Reading mutations in a minibinder against a thioredoxin domain

The target is a bacterial thioredoxin domain-containing protein.

Target sequence: MSIDLSSRATLTDVEARLAAGDNFVLNQIAEWCPDCTVRQHPALAAFDAALARGGLPLVTVCVQKARDVYLSDAHAQLSERIGGAGYPRTLLVRNGQPASRDSGLNRVEVMSEPELIAYAEALIAAL

Starting minibinder: QKYYGSEKSIYIETDSLEELKEIAKKNPDLTGYIAKTEDYYNYYLLDKKKNIWYMLWEEKPEDDENTGELVPFPSVKAFLEAIR

Predicted structure:
């Protein structure tokens, strides 16, 4: 099984969406994180489709190339803004505002496809 | 903690390729993975039952291409053969 490790949204794209006050689901991953690449990645198409039912784009950004080594200082700043390290971290951004870690809408867990579909419903309901 | 039913993983960074090989030899039910990234070879062994990842990163020579691929191995034997 091959998983494309090179294709993701750019930091600039994420920052533009935050500045525009967009509603979207942000998915923070790390290149080193096998839960992101082996487990979550195969389920992301179904998750994206489930989110699309509520008009929520799924935006996946990679922030670390190795454990605790960020792609840039700006990637580290984004990570801190959205709740810190933890991979995958999957959160609602509402009106450009990341959901807090305590909300249930900013979770650091690999989820199965059915769990992601259920999570998508919860994220949509929270708009 | 209220995540008792979640798929939280335990991540164990090994100290060397030899340590990772010994883990694989002792645990034939693990699943091995190798990825080539821009700067590293990423080696993983998964214990699905315990949700444990054993991991190692090895600096990759600049002239060896980044494939952007993660390669699963069908057995520990195949994994061990691939890393030597």

Every structure and outcome here comes from a computed prediction, and none from a measurement.

What do T37R and Y44F do to the starting design, our first template?

Result: A predicted loss. The binder shifts, Arg37 gives up threonine's contact with target Glu31, and Phe44 lacks the hydroxyl that bonded to the target's Trp32 backbone. A salt bridge to target Lys65 also breaks. Neither mutation can be blamed alone.

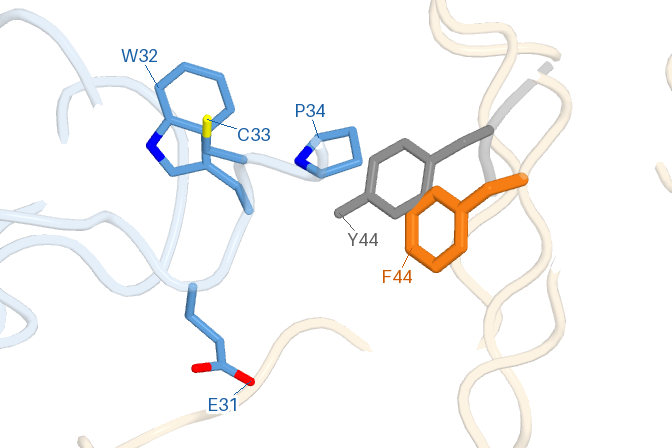
Y44F beside target Glu31, Trp32, Cys33 and Pro34, with the old side chain gray, the new orange and the target blue. Throughout, dashed lines are the polar contacts of just the one model drawn; a bond that most other predictions lack is treated as absent in the text.

How does Y3K, in the first strand, fare?

Result: It scores level with the template. Tyr3 only grazes target Glu109 and lysine finds no lasting partner, so little seems to be at stake.

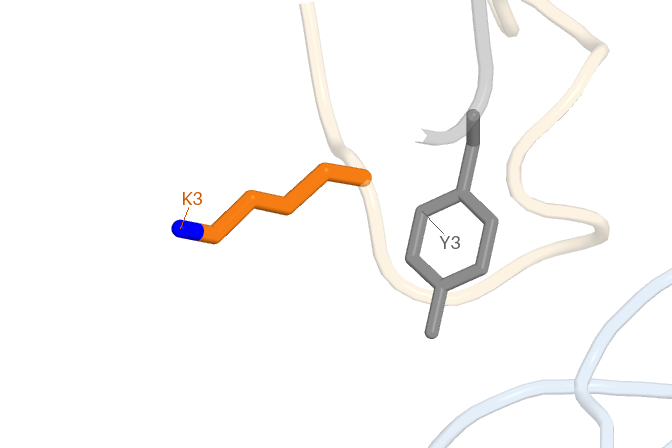
Y3K, with the old binder overlaid on the new pose.

What about N42S, in the fourth strand?

Result: It is predicted to be harmless. The shorter serine drops asparagine's faint contacts with target Glu31 and Trp32, which apparently contribute little here.

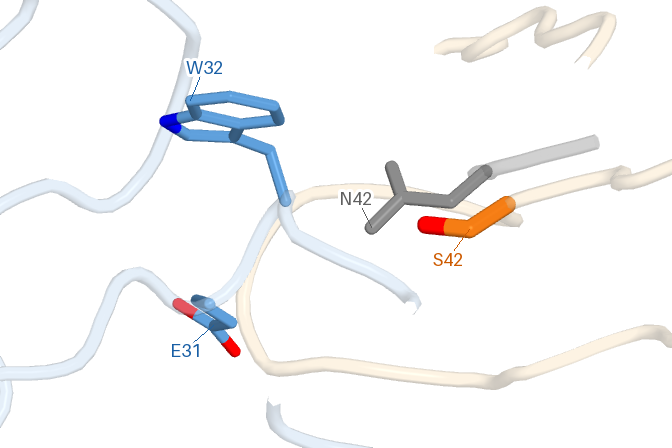
N42S beside target Glu31 and Trp32.

What follows from S9F, in the second strand?

Result: A large predicted loss, with no reliable placement of the binder. Ser9 hydrogen-bonds to target Asp35; phenylalanine cannot, and is probably too bulky for the site.

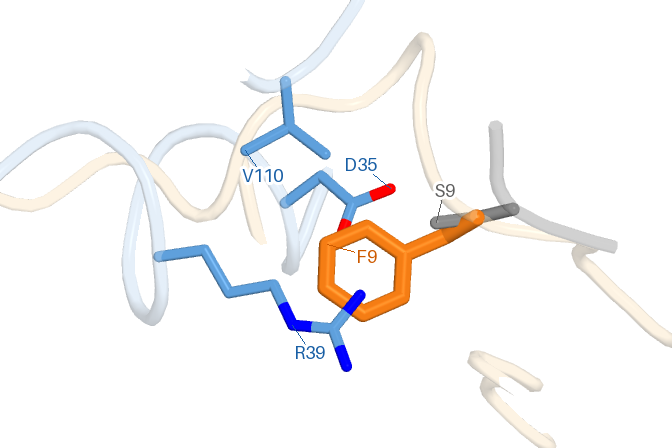
S9F on the earlier pose, near target Asp35, Arg39 and Val110.

Does L70Y, in the sixth strand, change anything?

Result: The prediction hardly moves. Leucine rests against target Val38, while tyrosine only brushes target Met1. Elsewhere one hydrogen bond is lost and another gained, perhaps balancing out.

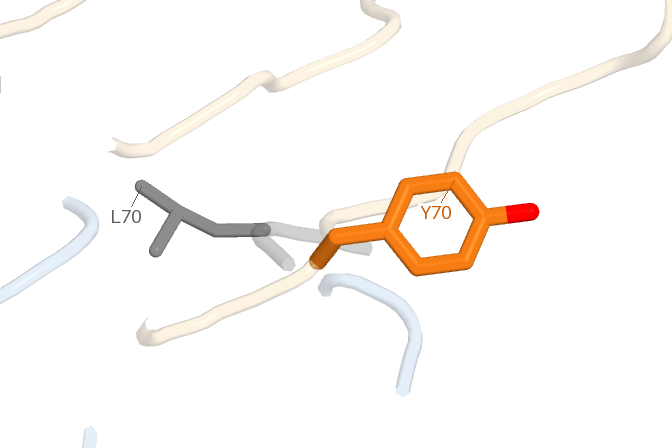
L70Y, with the old binder overlaid on the new pose.

How does N42Q compare?

Result: It scores below the template. Glutamine still grazes target Glu31, but nearby binder residues lose their hold on target Glu31, Lys65 and Ala66. Since serine is tolerated, the extra length may be what disturbs them.

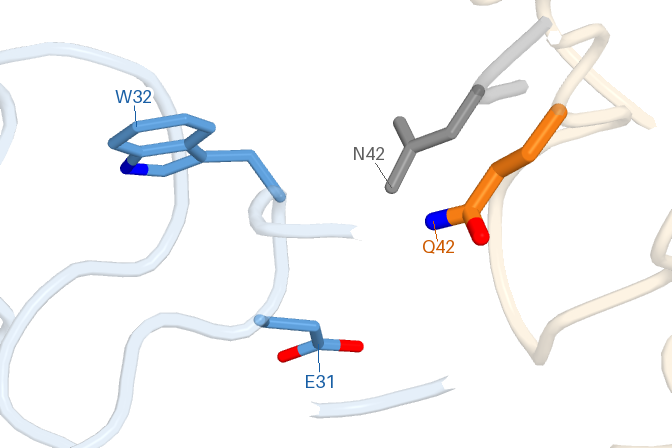
N42Q beside target Glu31 and Trp32.

What does M55W do in the fifth strand?

Result: It is expected to hurt. Methionine lies against target Pro34. Tryptophan instead meets target Trp32 and Arg67, while binder Trp57 loses Trp32, suggesting that the two large rings compete for space.

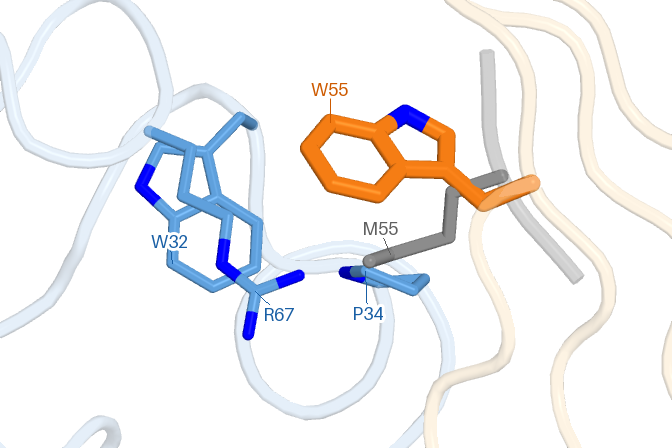
M55W near target Trp32, Pro34 and Arg67.

And M55E?

Result: It comes out behind in the prediction. Glutamate forms a salt bridge with target Arg67, but the binder shifts and loses its bridge to Lys65. Both replacements abandon target Pro34, whose nonpolar ring probably suits flexible methionine.

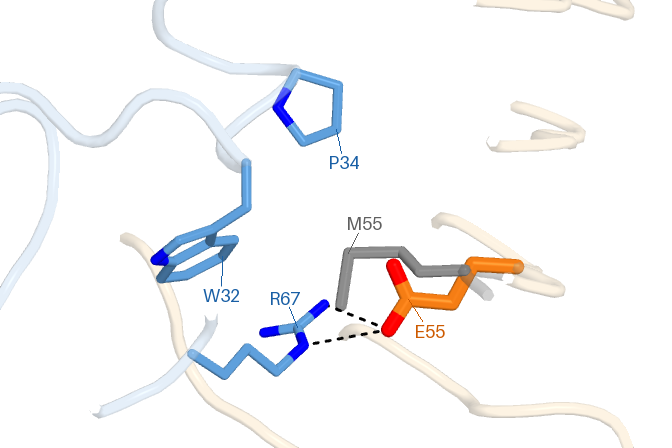
M55E near target Trp32, Pro34 and Arg67.

What happens with D39P, in a binder loop?

Result: A predicted loss. Proline removes the charge that paired with target Lys65 and restricts the backbone. Either could explain why the binder shifts and sheds contacts with target Glu31, Trp32 and Ala66.

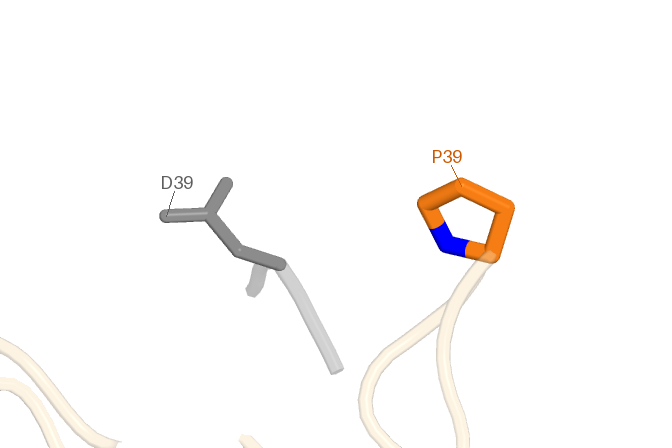
D39P, with the old binder overlaid on the new pose.

Where does E69I, in the sixth strand, land?

Result: It scores above the template and replaces it. Glutamate touched target Ser2, whereas isoleucine nestles against Ile3, Thr37 and Val38, a largely nonpolar patch that plausibly suits it. Binder Ser6 also gains contacts with target Asp35 and Tyr87, so the benefit may be partly indirect.

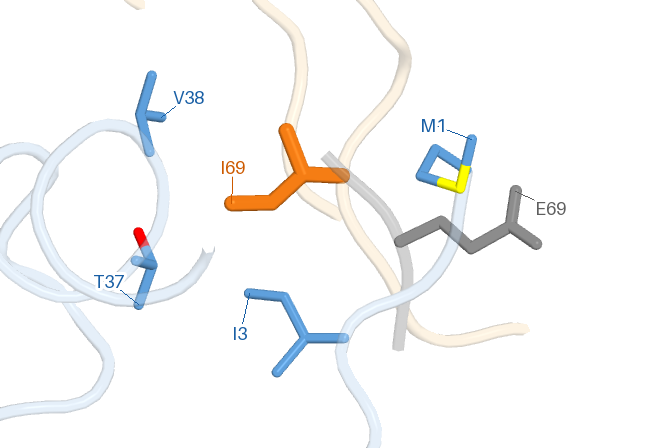
E69I near target Met1, Ile3, Thr37 and Val38, with the old binder overlaid on the new pose.

From this template, what does I69F do?

Result: It is predicted to be harmful. Phenylalanine leaves that patch for target Ser2, suggesting that shape matters more than nonpolar bulk.

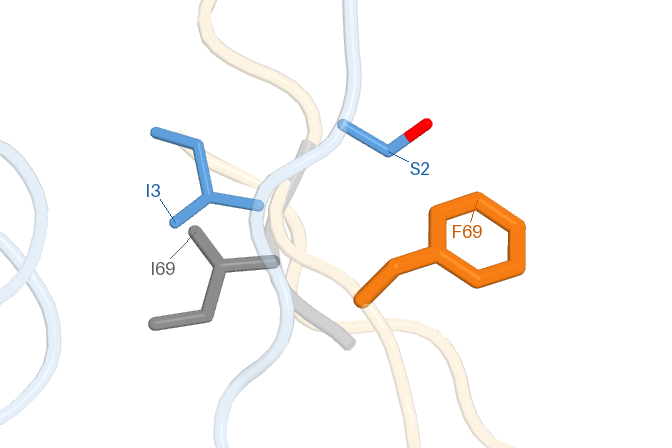
I69F near target Ser2 and Ile3, with the old binder overlaid on the new pose.

How do S9W and I69V fare together?

Result: They score far below the template and yield no credible complex. Valine trims the side chain facing target Ile3, Thr37 and Val38, while tryptophan removes serine's bond to target Asp35. The S9F step casts suspicion on tryptophan, though this step cannot separate the two.

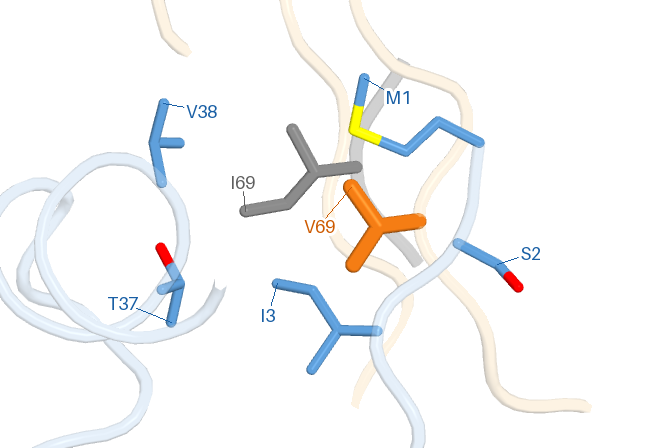
I69V near target Met1, Ser2, Ile3, Thr37 and Val38.

What about W57Q, in the fifth strand?

Result: A predicted gain, carried into the template. Tryptophan leaned on target Trp32 and Arg67; glutamine hydrogen-bonds to the Lys65 backbone and touches Ala66. Its slimmer, polar side chain may fit this target loop better and leave room for binder Met55, which now reaches Trp32.

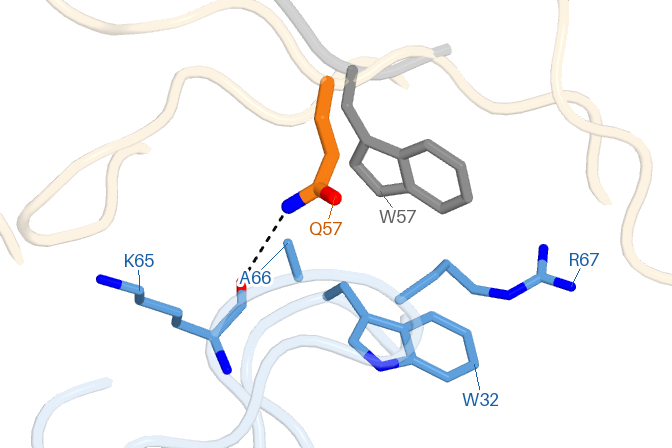
W57Q near target Trp32, Lys65, Ala66 and Arg67.

Does G5L, in the first strand, matter?

Result: The prediction is about unchanged. Glycine skims target Val108 and Glu109, and leucine makes no stable contact. Neighbouring binder residues gain contacts, which leaves the flat outcome unexplained.

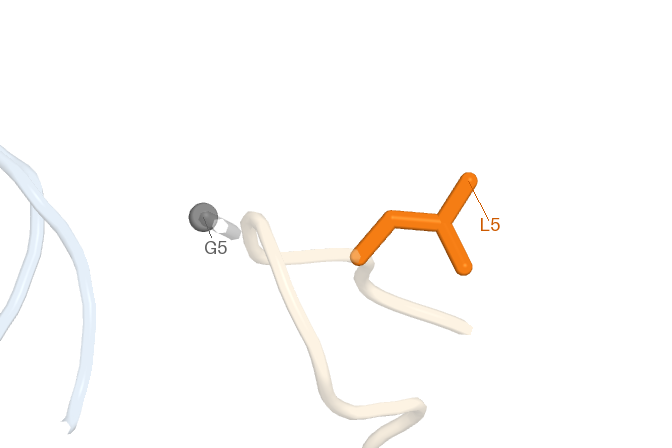
G5L, with the old binder overlaid on the new pose.

What comes of Q57M with I69S?

Result: The pair scores even with the template. Methionine trades the bond to target Lys65 for packing against Trp32, keeping Ala66. In this template Ile69 only grazes target Ser2, Ile3 and Leu5, as does serine, so its earlier snug packing seems dispensable.

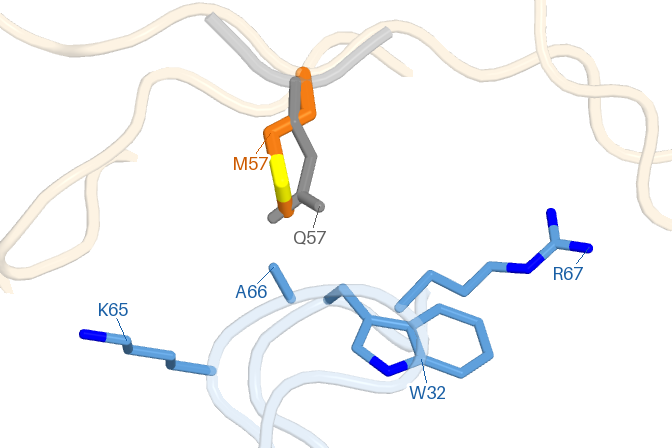
Q57M near target Trp32, Lys65, Ala66 and Arg67.

And E13Q with Q57I?

Result: A large predicted loss, leaving the binder's placement uncertain. E13Q neutralizes a second-strand residue that formed a salt bridge with target Arg67, and isoleucine cannot supply glutamine's hydrogen bond to target Lys65. Either or both may be responsible.

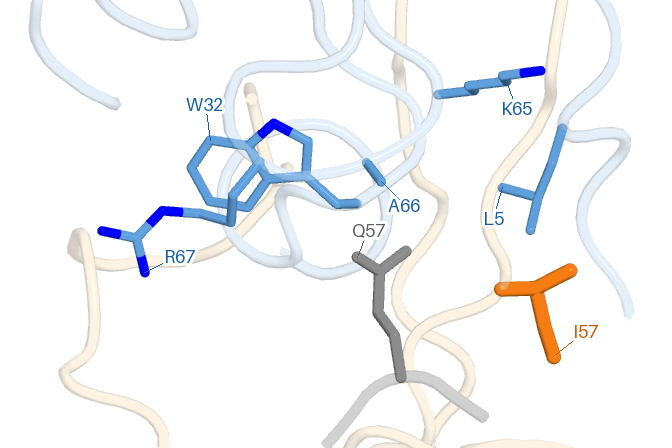
Q57I on the earlier pose, near target Leu5, Trp32, Lys65, Ala66 and Arg67.

How does N51W, in the fifth strand, compare?

Result: It falls far behind in the prediction, and no dependable complex emerges. Asn51 hydrogen-bonds to target Arg39. Tryptophan lacks the side-chain oxygen to accept that bond and may crowd the site.

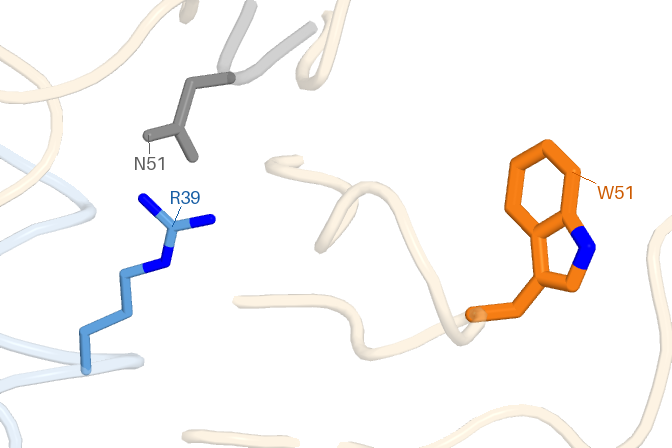
N51W on the earlier pose, beside target Arg39.

What do D39E and Y44H do together?

Result: They come out ahead in the prediction, and both enter the template. Binder Glu39 keeps the salt bridge to target Lys65 with a longer reach. His44 stays against target Pro34 but loses tyrosine's bond to the Trp32 backbone. Binder Glu7 gains a backbone bond to target Val108, and binder Asn42 settles against Trp32. The overall fit may improve, but neither mutation can take sole credit.

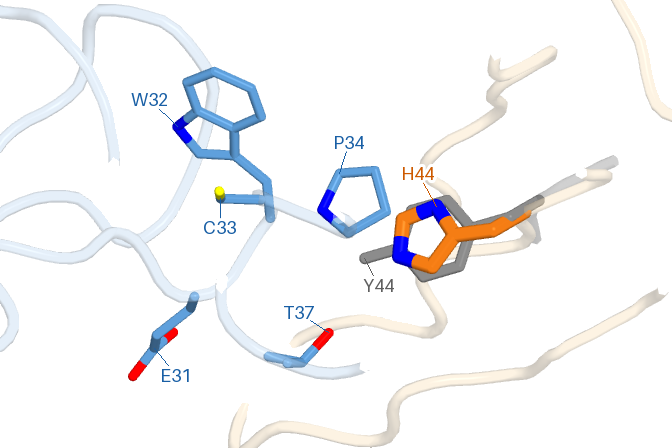
Y44H near target Glu31, Trp32, Cys33, Pro34 and Thr37.

What is the effect of Y3Q with G68I?

Result: No clear predicted change, so the template stays. Ile68 keeps glycine's backbone bond to target Leu5 and adds packing against target Leu5 and Ser6, while Gln3 loses tyrosine's contact with target Arg67. The effects may cancel.

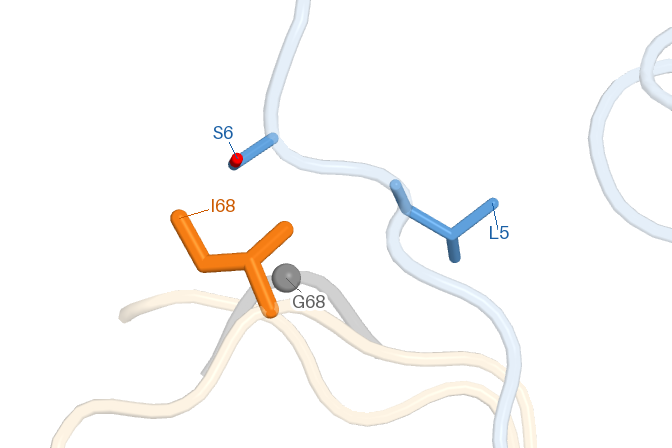
G68I beside target Leu5 and Ser6.

The best design overall carries D39E, Y44H, W57Q and E69I. It scores far above the start, with a confidently predicted interface.

Final sequence: QKYYGSEKSIYIETDSLEELKEIAKKNPDLTGYIAKTEEYYNYHLLDKKKNIWYMLQEEKPEDDENTGILVPFPSVKAFLEAIR

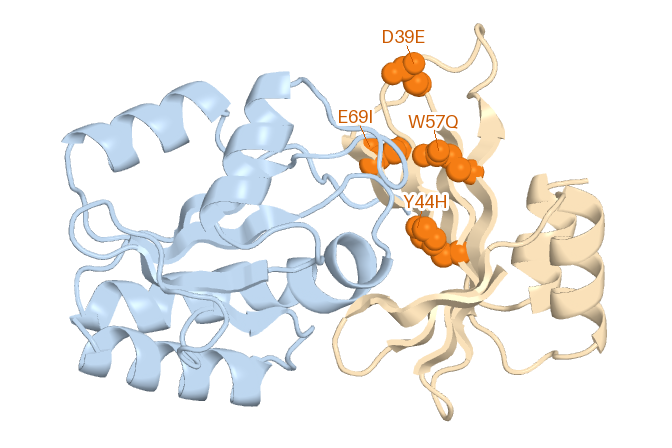
The final complex, with the target pale blue, the binder pale orange and side chains that differ from the start as orange spheres.

The predictions favor a binder that covers target Trp32, Pro34 and Val38 with aromatic and nonpolar side chains, here Tyr11, Tyr33, His44, Trp53 and Met55. Beside these they favor small hydrogen-bonding residues, binder Ser9 and Asn51, facing target Asp35 and Arg39. Along the target loop from Lys65 to Arg67, the preferred design has acids at binder positions 13 and 39, and glutamine rather than tryptophan at 57. Near the target's N-terminus, isoleucine at binder position 69 scores above glutamate or phenylalanine, although serine is tolerated alongside Met57.

The predictions argue most strongly against large rings at binder positions 9 and 51. They also disfavor tryptophan or glutamate at 55, glutamine at 42 and proline at 39. Every variant seen to lose the salt bridge to target Lys65 scores below its template, so that pairing looks worth preserving.